Target, trafficking protein particle complex subunit 2-like protein from the Culex pipiens complex, possibly a single domain of it: MCACVSIIGKDNSPLYIATANVDKEIELQYQVHASLDVIEEKCASSQKQNADGRELYLGLLNSTEIYKIYGYVTNTKVKFVIVIDSSNTSFRENEVRSMFRNLHSLYTDAVCNPFYIPGEPLTSKAFDSNVRNIITTN

Starting binder, a minibinder of 85 residues: QEEKEEKEEKEEIELEIELRELLKENIIKRKNVERSPDYSEQIKQLLRQLAKMIIKIIKGDEDSRRKARIVKRFLAYADFIIRRQ

Co-folded model of the target and the binder:
Amino acid sequence: MCACVSIIGKDNSPLYIATANVDKEIELQYQVHASLDVIEEKCASSQKQNADGRELYLGLLNSTEIYKIYGYVTNTKVKFVIVIDSSNTSFRENEVRSMFRNLHSLYTDAVCNPFYIPGEPLTSKAFDSNVRNIITTN
Amino acid sequence: QEEKEEKEEKEEIELEIELRELLKENIIKRKNVERSPDYSEQIKQLLRQLAKMIIKIIKGDEDSRRKARIVKRFLAYADFIIRRQ
């Protein structure tokens, strides 16, 4: 089951947070923010190797006994983080890749609104509802 | 070697000062929210939990540079929580 979805701006400021269980939000955000260092490490390595074929999906950033943390970064350096409960053994990496593609599409639709100010939080109710559908169907 | 040790000691002192200032900033911000009738009990509770987590991070095993980065990110998250209302 997906525990949390976070979108973090280029400057590491949060843009969006959806948590399945609000009582766990602070614990999950610790995992998210601790994992940003891994995102930056992977991005630095990718620039060194081959920038032309860079994949946006970063894979597993970190794993604890109860959480698996996955990362994804856009070409504009906006970071997506999805946290999955480790107890869900039926959850596969291809499903995480699909969740990120969905999230990226939703994000793109939200920021293409001409009244959206880049770098500001994403407050659209339609966006929030669609992201929470990703959380509840996985 | 003596110069390297002096540089490392100075850097550790600077990081400790930075962490103390970040904690003061968080305490002031939290007190302002606690005193205000404009914020929901849910927001106040999240900020209390966040304060506990920051203390846990500072007491943990991470090196001082990583602690400072994580605490700074968490203070940005505190600002996000306040604005979300």

All structures and all verdicts on binding given here were computed by structure prediction; none was measured.

### Candidate 1: F74W, F80I

Candidate 1 carried the edits F74W and F80I, both on the third helix of the starting design, which served as the first current lead. The pair was predicted to be very harmful, so the lead stood. In the lead, Phe74 packed against the target's Ile26, Gln29, Tyr30 and His33, and Phe80 against the target's Pro14, Leu15, Tyr16, Ile17 and Pro121. The new side chains could not be placed reliably. Isoleucine's lack of an aromatic ring may have cost contact at position 80, but the two effects cannot be separated.

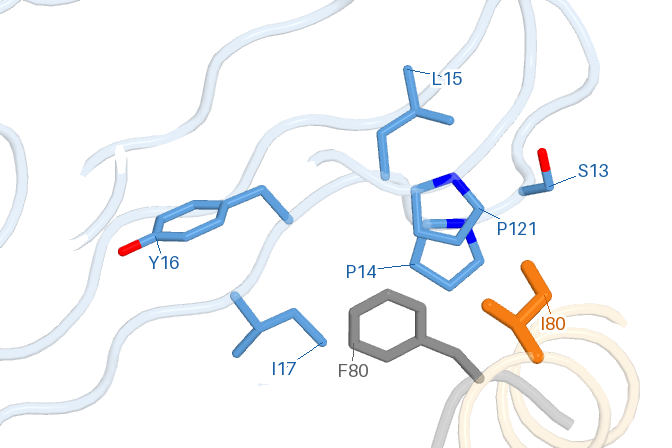
Close-up of F80I laid onto the earlier design's pose, with the old side chain in gray, the new one in orange and the target's Ser13, Pro14, Leu15, Tyr16, Ile17 and Pro121 in blue. Throughout, dashed lines are the polar contacts of just the one model drawn; the description keeps to bonds found in a majority of the models.

### Candidate 2: L46I, R69H

The edits were L46I on the binder's second helix and R69H on its third. Predicted affinity decreased greatly, and the starting design remained the current lead. Leu46 had packed on the target's Ile26, while Arg69 had formed a salt bridge with the target's Asp37. How the replacements sat was not predicted with confidence. Histidine is often uncharged near neutral pH, so a weaker attraction to Asp37 is one plausible contributor.

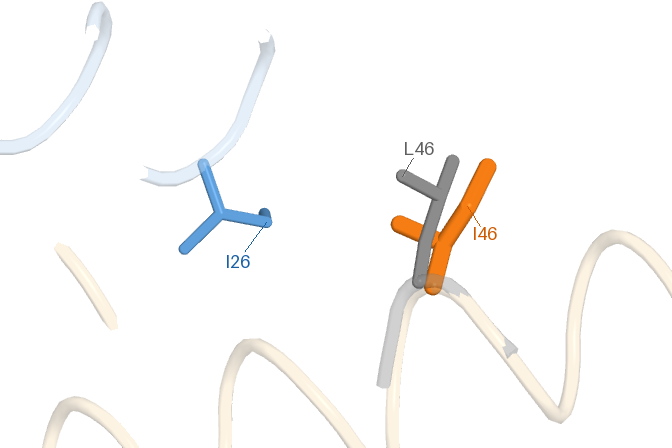
Close-up of L46I beside the target's Ile26.

### Candidate 3: R66A, A76P

Two helix 3 edits, R66A and A76P, were combined here. They were expected to hurt binding badly, and the lead did not change. Arg66 had hydrogen-bonded to the backbone of the target's Ala34 and paired its charge with the target's Asp37; Ala76 had made only marginal contact with the target's Pro14. The model offered no trustworthy arrangement for either new residue. Proline tends to disrupt a helix when placed within one, which may have mattered more than the small contact at position 76 suggests.

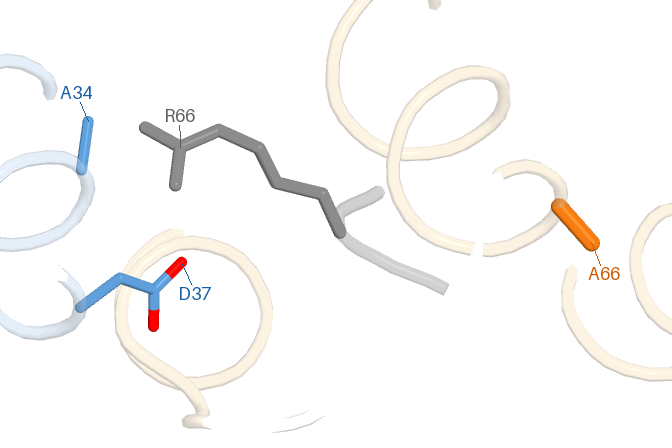
Close-up of R66A laid onto the earlier design's pose, near the target's Ala34 and Asp37.

### Candidate 4: R73F, F80W

This candidate joined R73F to F80W, both on helix 3. The combination was predicted to be harmful, and the starting design was kept. Arg73 had hydrogen-bonded to the backbone of the target's His33, packed on His33 and Leu36, and formed a salt bridge with Asp37. Phe80 had packed on the target's Pro14, Leu15, Tyr16, Ile17 and Pro121. The new contacts remained uncertain. Phenylalanine can supply neither a charge nor a side-chain hydrogen bond, a likely loss at position 73, though F80W may share the blame.

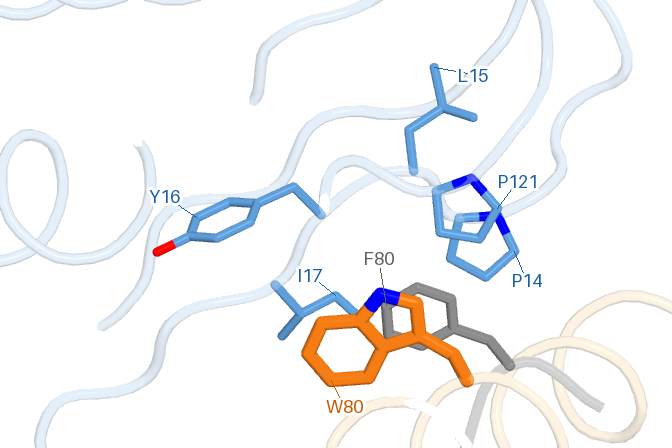
Close-up of F80W with the target's Pro14, Leu15, Tyr16, Ile17 and Pro121.

### Candidate 5: R69L, I70V

Neighboring helix 3 residues changed through R69L and I70V. Predicted affinity decreased, leaving the lead in place. Before the edits, Arg69 formed a salt bridge with the target's Asp37, and Ile70 packed on the target's Tyr30 and Ala34. No dependable contacts could be assigned afterward. Leucine has no charge with which to answer Asp37, so losing that pairing probably contributed; the effect of the slightly smaller valine was not isolated.

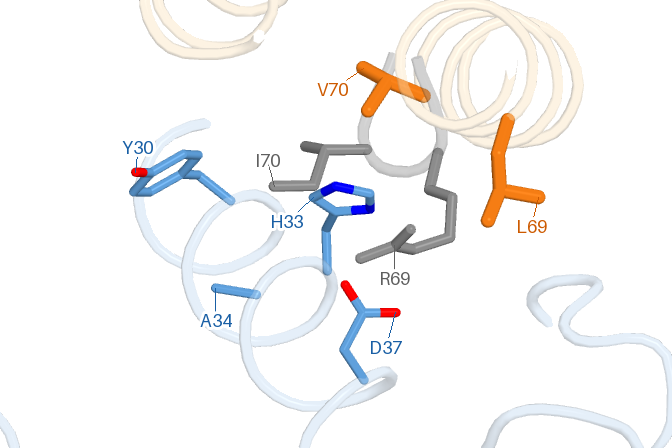
Close-up of R69L and I70V near the target's Tyr30, His33, Ala34 and Asp37.

### Candidate 6: F80Y, R83F

The edits F80Y and R83F lay close together on helix 3. They were predicted to be helpful, and this candidate became the current lead. Tyr80 still packed on the target's Pro14, Tyr16, Ile17 and Pro121, though no longer on Leu15, and it gained a hydrogen bond to the backbone of Ile17. Phe83 gave up arginine's salt bridge with the target's Glu120, kept the packing on Pro121 and added Thr123. The likely advantage of tyrosine is that it keeps the aromatic ring while adding a polar hydroxyl, but the pair was tested only together.

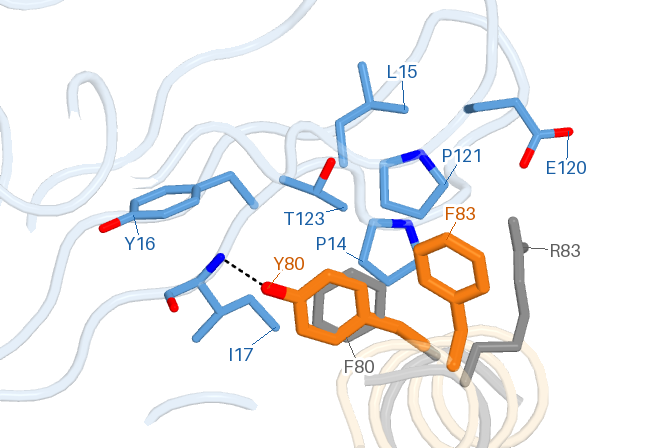
Close-up of F80Y and R83F with the target's Pro14, Leu15, Tyr16, Ile17, Glu120, Pro121 and Thr123.

### Candidate 7: L46A, R66Y

L46A on helix 2 was paired with R66Y on helix 3. Against the new lead the pair was expected to hurt severely, and neither edit was carried forward. Leu46 had covered the target's Ile26; Arg66 had hydrogen-bonded to the backbone of the target's Ala34 and formed a salt bridge with Asp37. The altered residues had no well-defined predicted position. Tyrosine lacks arginine's positive charge, which may have left Asp37 less well matched, and alanine's smaller size could have added to the loss.

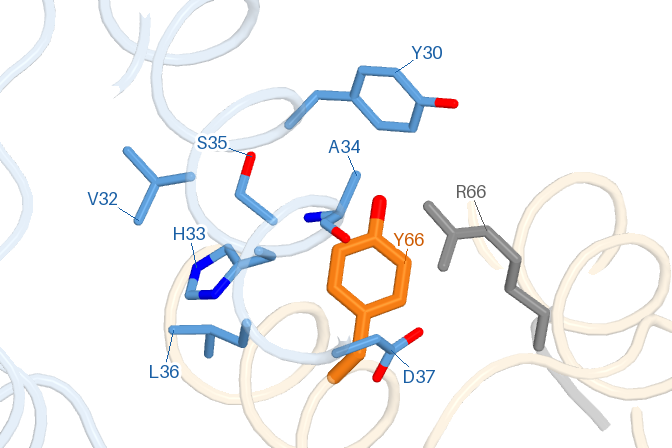
Close-up of R66Y laid onto the earlier design's pose, with the target's Tyr30, Val32, His33, Ala34, Ser35, Leu36 and Asp37.

### Candidate 8: F74I, F83H

Both edits, F74I and F83H, replaced phenylalanines on helix 3. Predicted affinity fell by a large margin, and the current lead held. There, Phe74 packed on the target's Gln29, Tyr30 and His33, and Phe83 on the target's Pro121 and Thr123. Where the substitutes would settle was unclear. Isoleucine is smaller than phenylalanine and has no ring, so poorer packing at position 74 is a reasonable inference, with the more polar histidine a possible second cause.

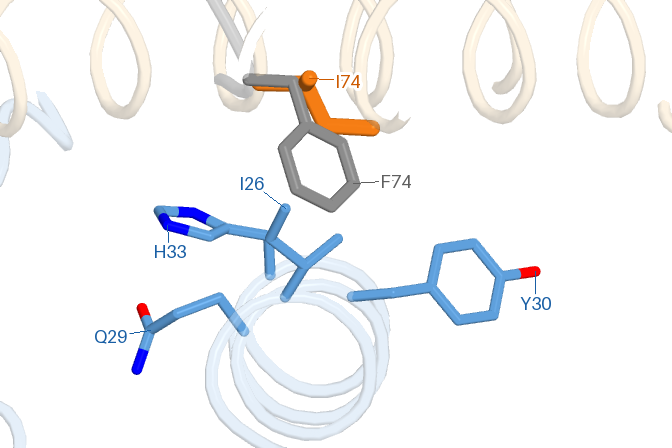
Close-up of F74I with the target's Ile26, Gln29, Tyr30 and His33.

### Candidate 9: R73K, Y80V

R73K and Y80V again altered helix 3. The change was predicted to be strongly harmful, so the lead was retained. In it, Arg73 hydrogen-bonded to the backbone of the target's His33, packed on His33 and Leu36, and formed salt bridges with Asp37 and Glu40. Tyr80 packed on the target's Pro14, Tyr16, Ile17 and Pro121 and hydrogen-bonded to the backbone of Ile17. The edited contacts could not be resolved. Lysine preserves the positive charge, whereas valine has neither ring nor hydroxyl, which makes Y80V the more suspect edit without proving it.

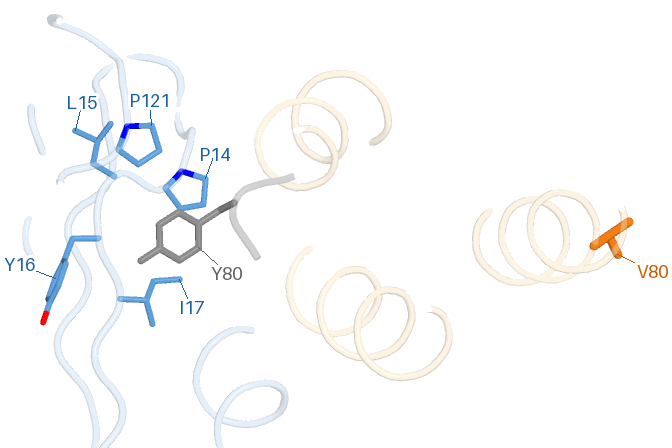
Close-up of Y80V laid onto the earlier design's pose, with the target's Pro14, Leu15, Tyr16, Ile17 and Pro121.

### Candidate 10: M53F, R73Y

Here M53F on helix 2 accompanied R73Y on helix 3. Predicted affinity increased, and the candidate replaced the current lead. Phe53 packed on the same target residues as the methionine, Ile26 and Tyr30. Tyr73 lost arginine's salt bridges with Asp37 and Glu40, its hydrogen bond to the His33 backbone and its packing on Leu36, but it still packed on His33, reached Pro14 and hydrogen-bonded to Gln29. Nearby, Arg84 gained a hydrogen bond to the backbone of the target's Ile17, and Tyr80 exchanged Pro14 for Leu15. Tyrosine's mix of ring and hydroxyl may suit this mixed surface, though M53F could also have helped.

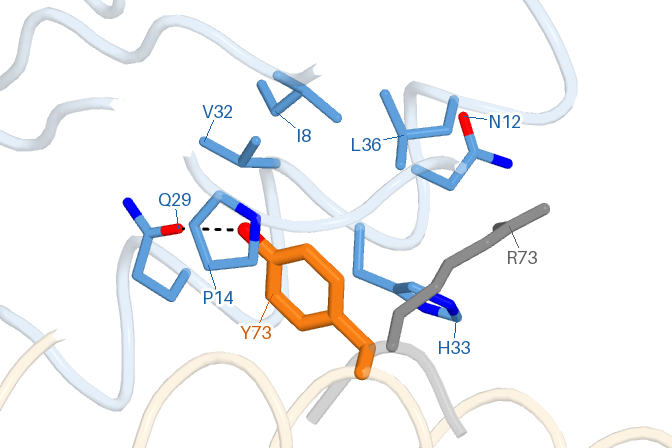
Close-up of R73Y with the target's Ile8, Asn12, Pro14, Gln29, Val32, His33 and Leu36.

### Candidate 11: Y73Q, Y80F

Y73Q and Y80F each altered a helix 3 tyrosine. Together they were predicted to be very harmful, and the lead kept both tyrosines. Tyr73 had packed on the target's Pro14 and His33 and hydrogen-bonded to Gln29; Tyr80 had packed on the target's Leu15, Tyr16, Ile17 and Pro121, with a hydrogen bond to the Ile17 backbone. The replacements were not confidently positioned. Phenylalanine cannot make the hydroxyl's hydrogen bond, a probable cost, while glutamine gives up an aromatic ring at position 73.

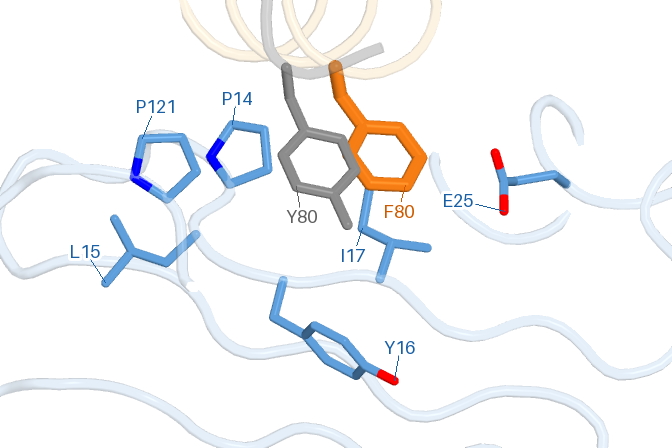
Close-up of Y80F laid onto the earlier design's pose, with the target's Pro14, Leu15, Tyr16, Ile17, Glu25 and Pro121.

### Candidate 12: A76K, F83M

This candidate combined A76K and F83M, both on helix 3. The edits were expected to help, and the result became the current lead. Lys76 packed on the target's Ser13 and Pro14, just as alanine had, and Met83 stayed against the target's Pro121 and Thr123, as phenylalanine had. Because the listed contacts did not change, they do not explain the gain, nor do they show which edit supplied it.

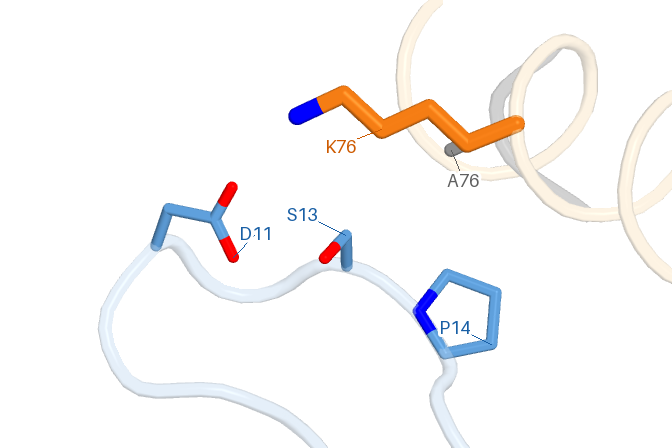
Close-up of A76K with the target's Asp11, Ser13 and Pro14.

### Candidate 13: I43T, M83F

I43T on helix 2 was tried with M83F on helix 3. The pair was predicted to be harmful, and Met83 stayed in the lead. Position 43 had no steady contact with the target before or after, and Phe83 packed on the same target residues as methionine, Pro121 and Thr123. Elsewhere, Tyr80 gained packing on the target's Pro14, Tyr77 lost Ile26, and Arg84 lost its hydrogen bond to the Ile17 backbone. That lost polar contact may have contributed, but the cause remains unsettled.

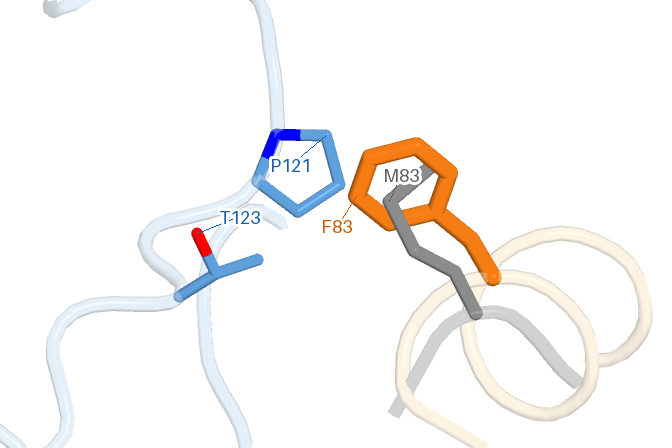
Close-up of M83F with the target's Pro121 and Thr123.

### Candidate 14: E9L, R84M

The edits were E9L on helix 1 and R84M on helix 3. Predicted affinity decreased sharply, and the lead was unchanged. Residue 9 made no steady target contact in either form. Arg84 had formed a salt bridge with the target's Glu25 and a hydrogen bond to the backbone of Ile17; Met84 packed on Thr123 instead. Methionine's lack of charge offers a simple partial explanation, since nothing in its new packing replaces the pairing with Glu25.

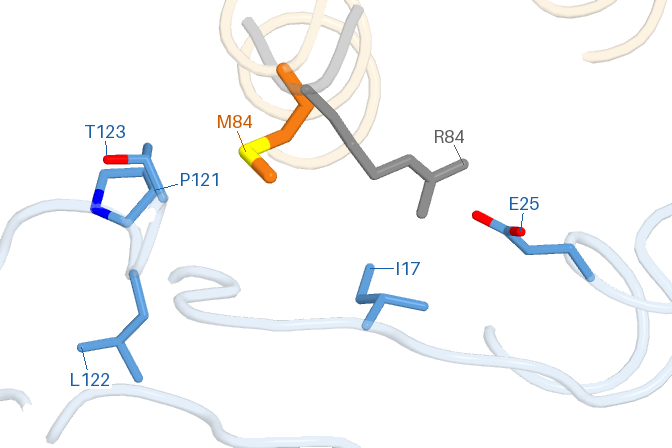
Close-up of R84M with the target's Ile17, Glu25, Pro121, Leu122 and Thr123.

### Candidate 15: Y80F, R84H

Y80F and R84H were introduced together on helix 3. They were expected to be very damaging, so the lead again held. Phe80 kept the target's Tyr16 and Ile17 but lost Leu15, Pro121 and the hydrogen bond to the Ile17 backbone. His84 packed on the target's Asp128, giving up arginine's contacts with Glu25 and Ile17. Losing polar interactions at both positions is the likeliest common thread.

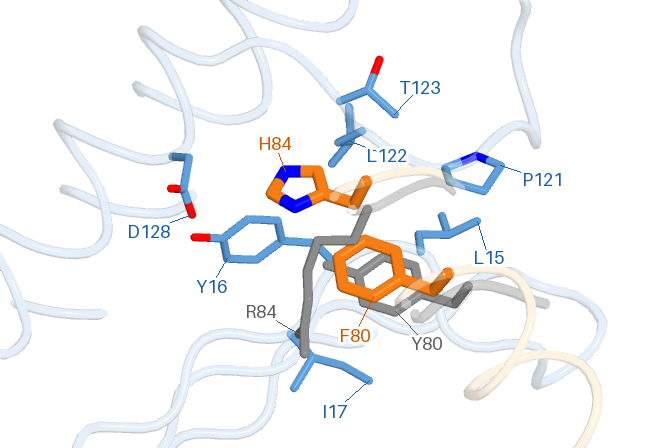
Close-up of Y80F and R84H with the target's Leu15, Tyr16, Ile17, Pro121, Leu122, Thr123 and Asp128.

### Candidate 16: Y80A, R84N

Y80A and R84N changed the same two helix 3 positions. The pair was predicted to be highly harmful, and the current lead survived. Ala80 retained only Pro121 among tyrosine's target contacts, while Asn84 made faint contact with the target's Thr123 in place of arginine's salt bridge with Glu25 and hydrogen bond to the Ile17 backbone. Tyr77 also lost Ile26. Both new side chains are smaller, which probably left the surface less well covered.

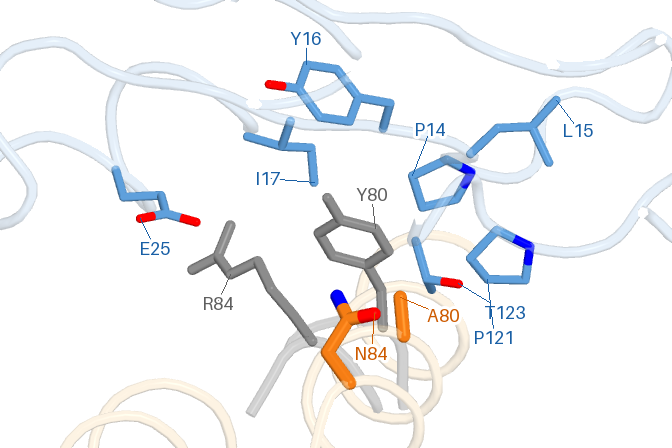
Close-up of Y80A and R84N with the target's Pro14, Leu15, Tyr16, Ile17, Glu25, Pro121 and Thr123.

### Candidate 17: L46A, F74I

L46A on helix 2 joined F74I on helix 3. Predicted affinity dropped heavily, and neither edit was kept. Ala46 only grazed the target's Ile26, on which leucine had packed, and Ile74 held no steady contact where phenylalanine had packed on the target's Gln29 and Tyr30. Tyr73 moved from Pro14 to Gln29 for packing, and Tyr80 gained Pro14. The reduced side-chain size at both edited positions plausibly weakened the packing.

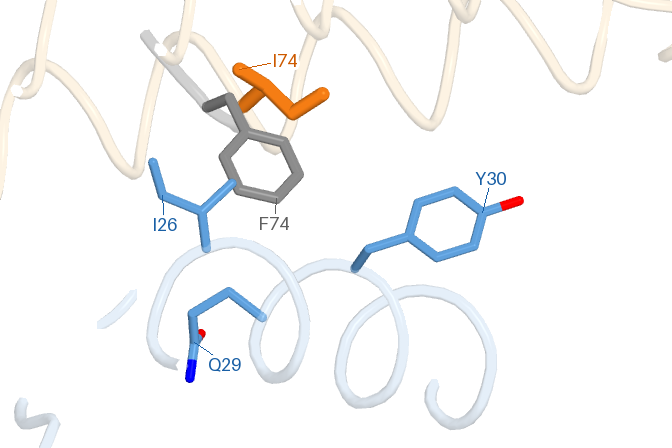
Close-up of F74I with the target's Ile26, Gln29 and Tyr30.

### The overall best

The best design overall was candidate 12. Relative to the start it carried M53F, R73Y, A76K, F80Y and R83M, and its predicted affinity was far higher.

Final binder: QEEKEEKEEKEEIELEIELRELLKENIIKRKNVERSPDYSEQIKQLLRQLAKFIIKIIKGDEDSRRKARIVKYFLKYADYIIMRQ

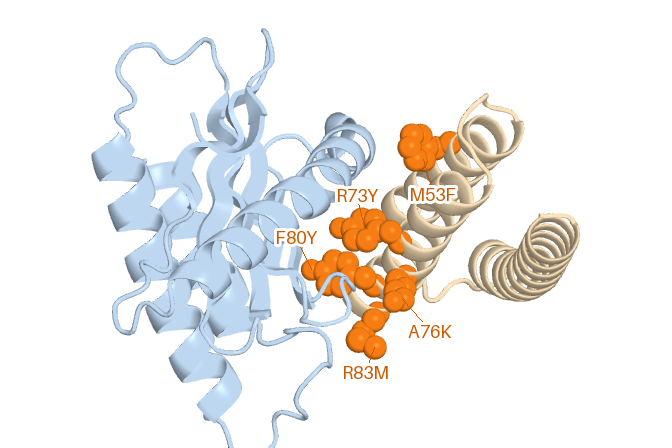
The whole final complex, with the target in pale blue, the binder in pale orange and the side chains that differ from the start shown as orange spheres.

### What this target wants from a binder

The predictions favor a third helix that combines aromatic packing with well-placed polar groups. At position 80, tyrosine is the preferred choice: it packs on the target's Leu15, Tyr16, Ile17 and Pro121 and hydrogen-bonds to the Ile17 backbone. Valine, phenylalanine and alanine all fared far worse in its place, though always alongside another edit. Position 84 favors arginine, which pairs with Glu25; methionine, histidine and asparagine all accompanied large losses.

Position 74 appears to need phenylalanine against Gln29 and Tyr30, since pairs containing tryptophan or isoleucine did badly. Tyrosine is favored at position 73, beside Pro14, His33 and Gln29, although arginine also served in earlier leads. Position 83 calls for a hydrophobic side chain against Pro121 and Thr123; methionine has a tentative edge over phenylalanine.

On the second helix, leucine at 46 and phenylalanine at 53 cover Ile26, with Phe53 also touching Tyr30. Isoleucine or alanine at 46 is best avoided, with the caution that neither was tested alone. Arginine at 69 is worth keeping for its salt bridge with Asp37. Lysine is acceptable at 76, but proline there is a poor bet within a helix. Because the edits were made in pairs, these preferences are strongest where different partners led to the same predicted result.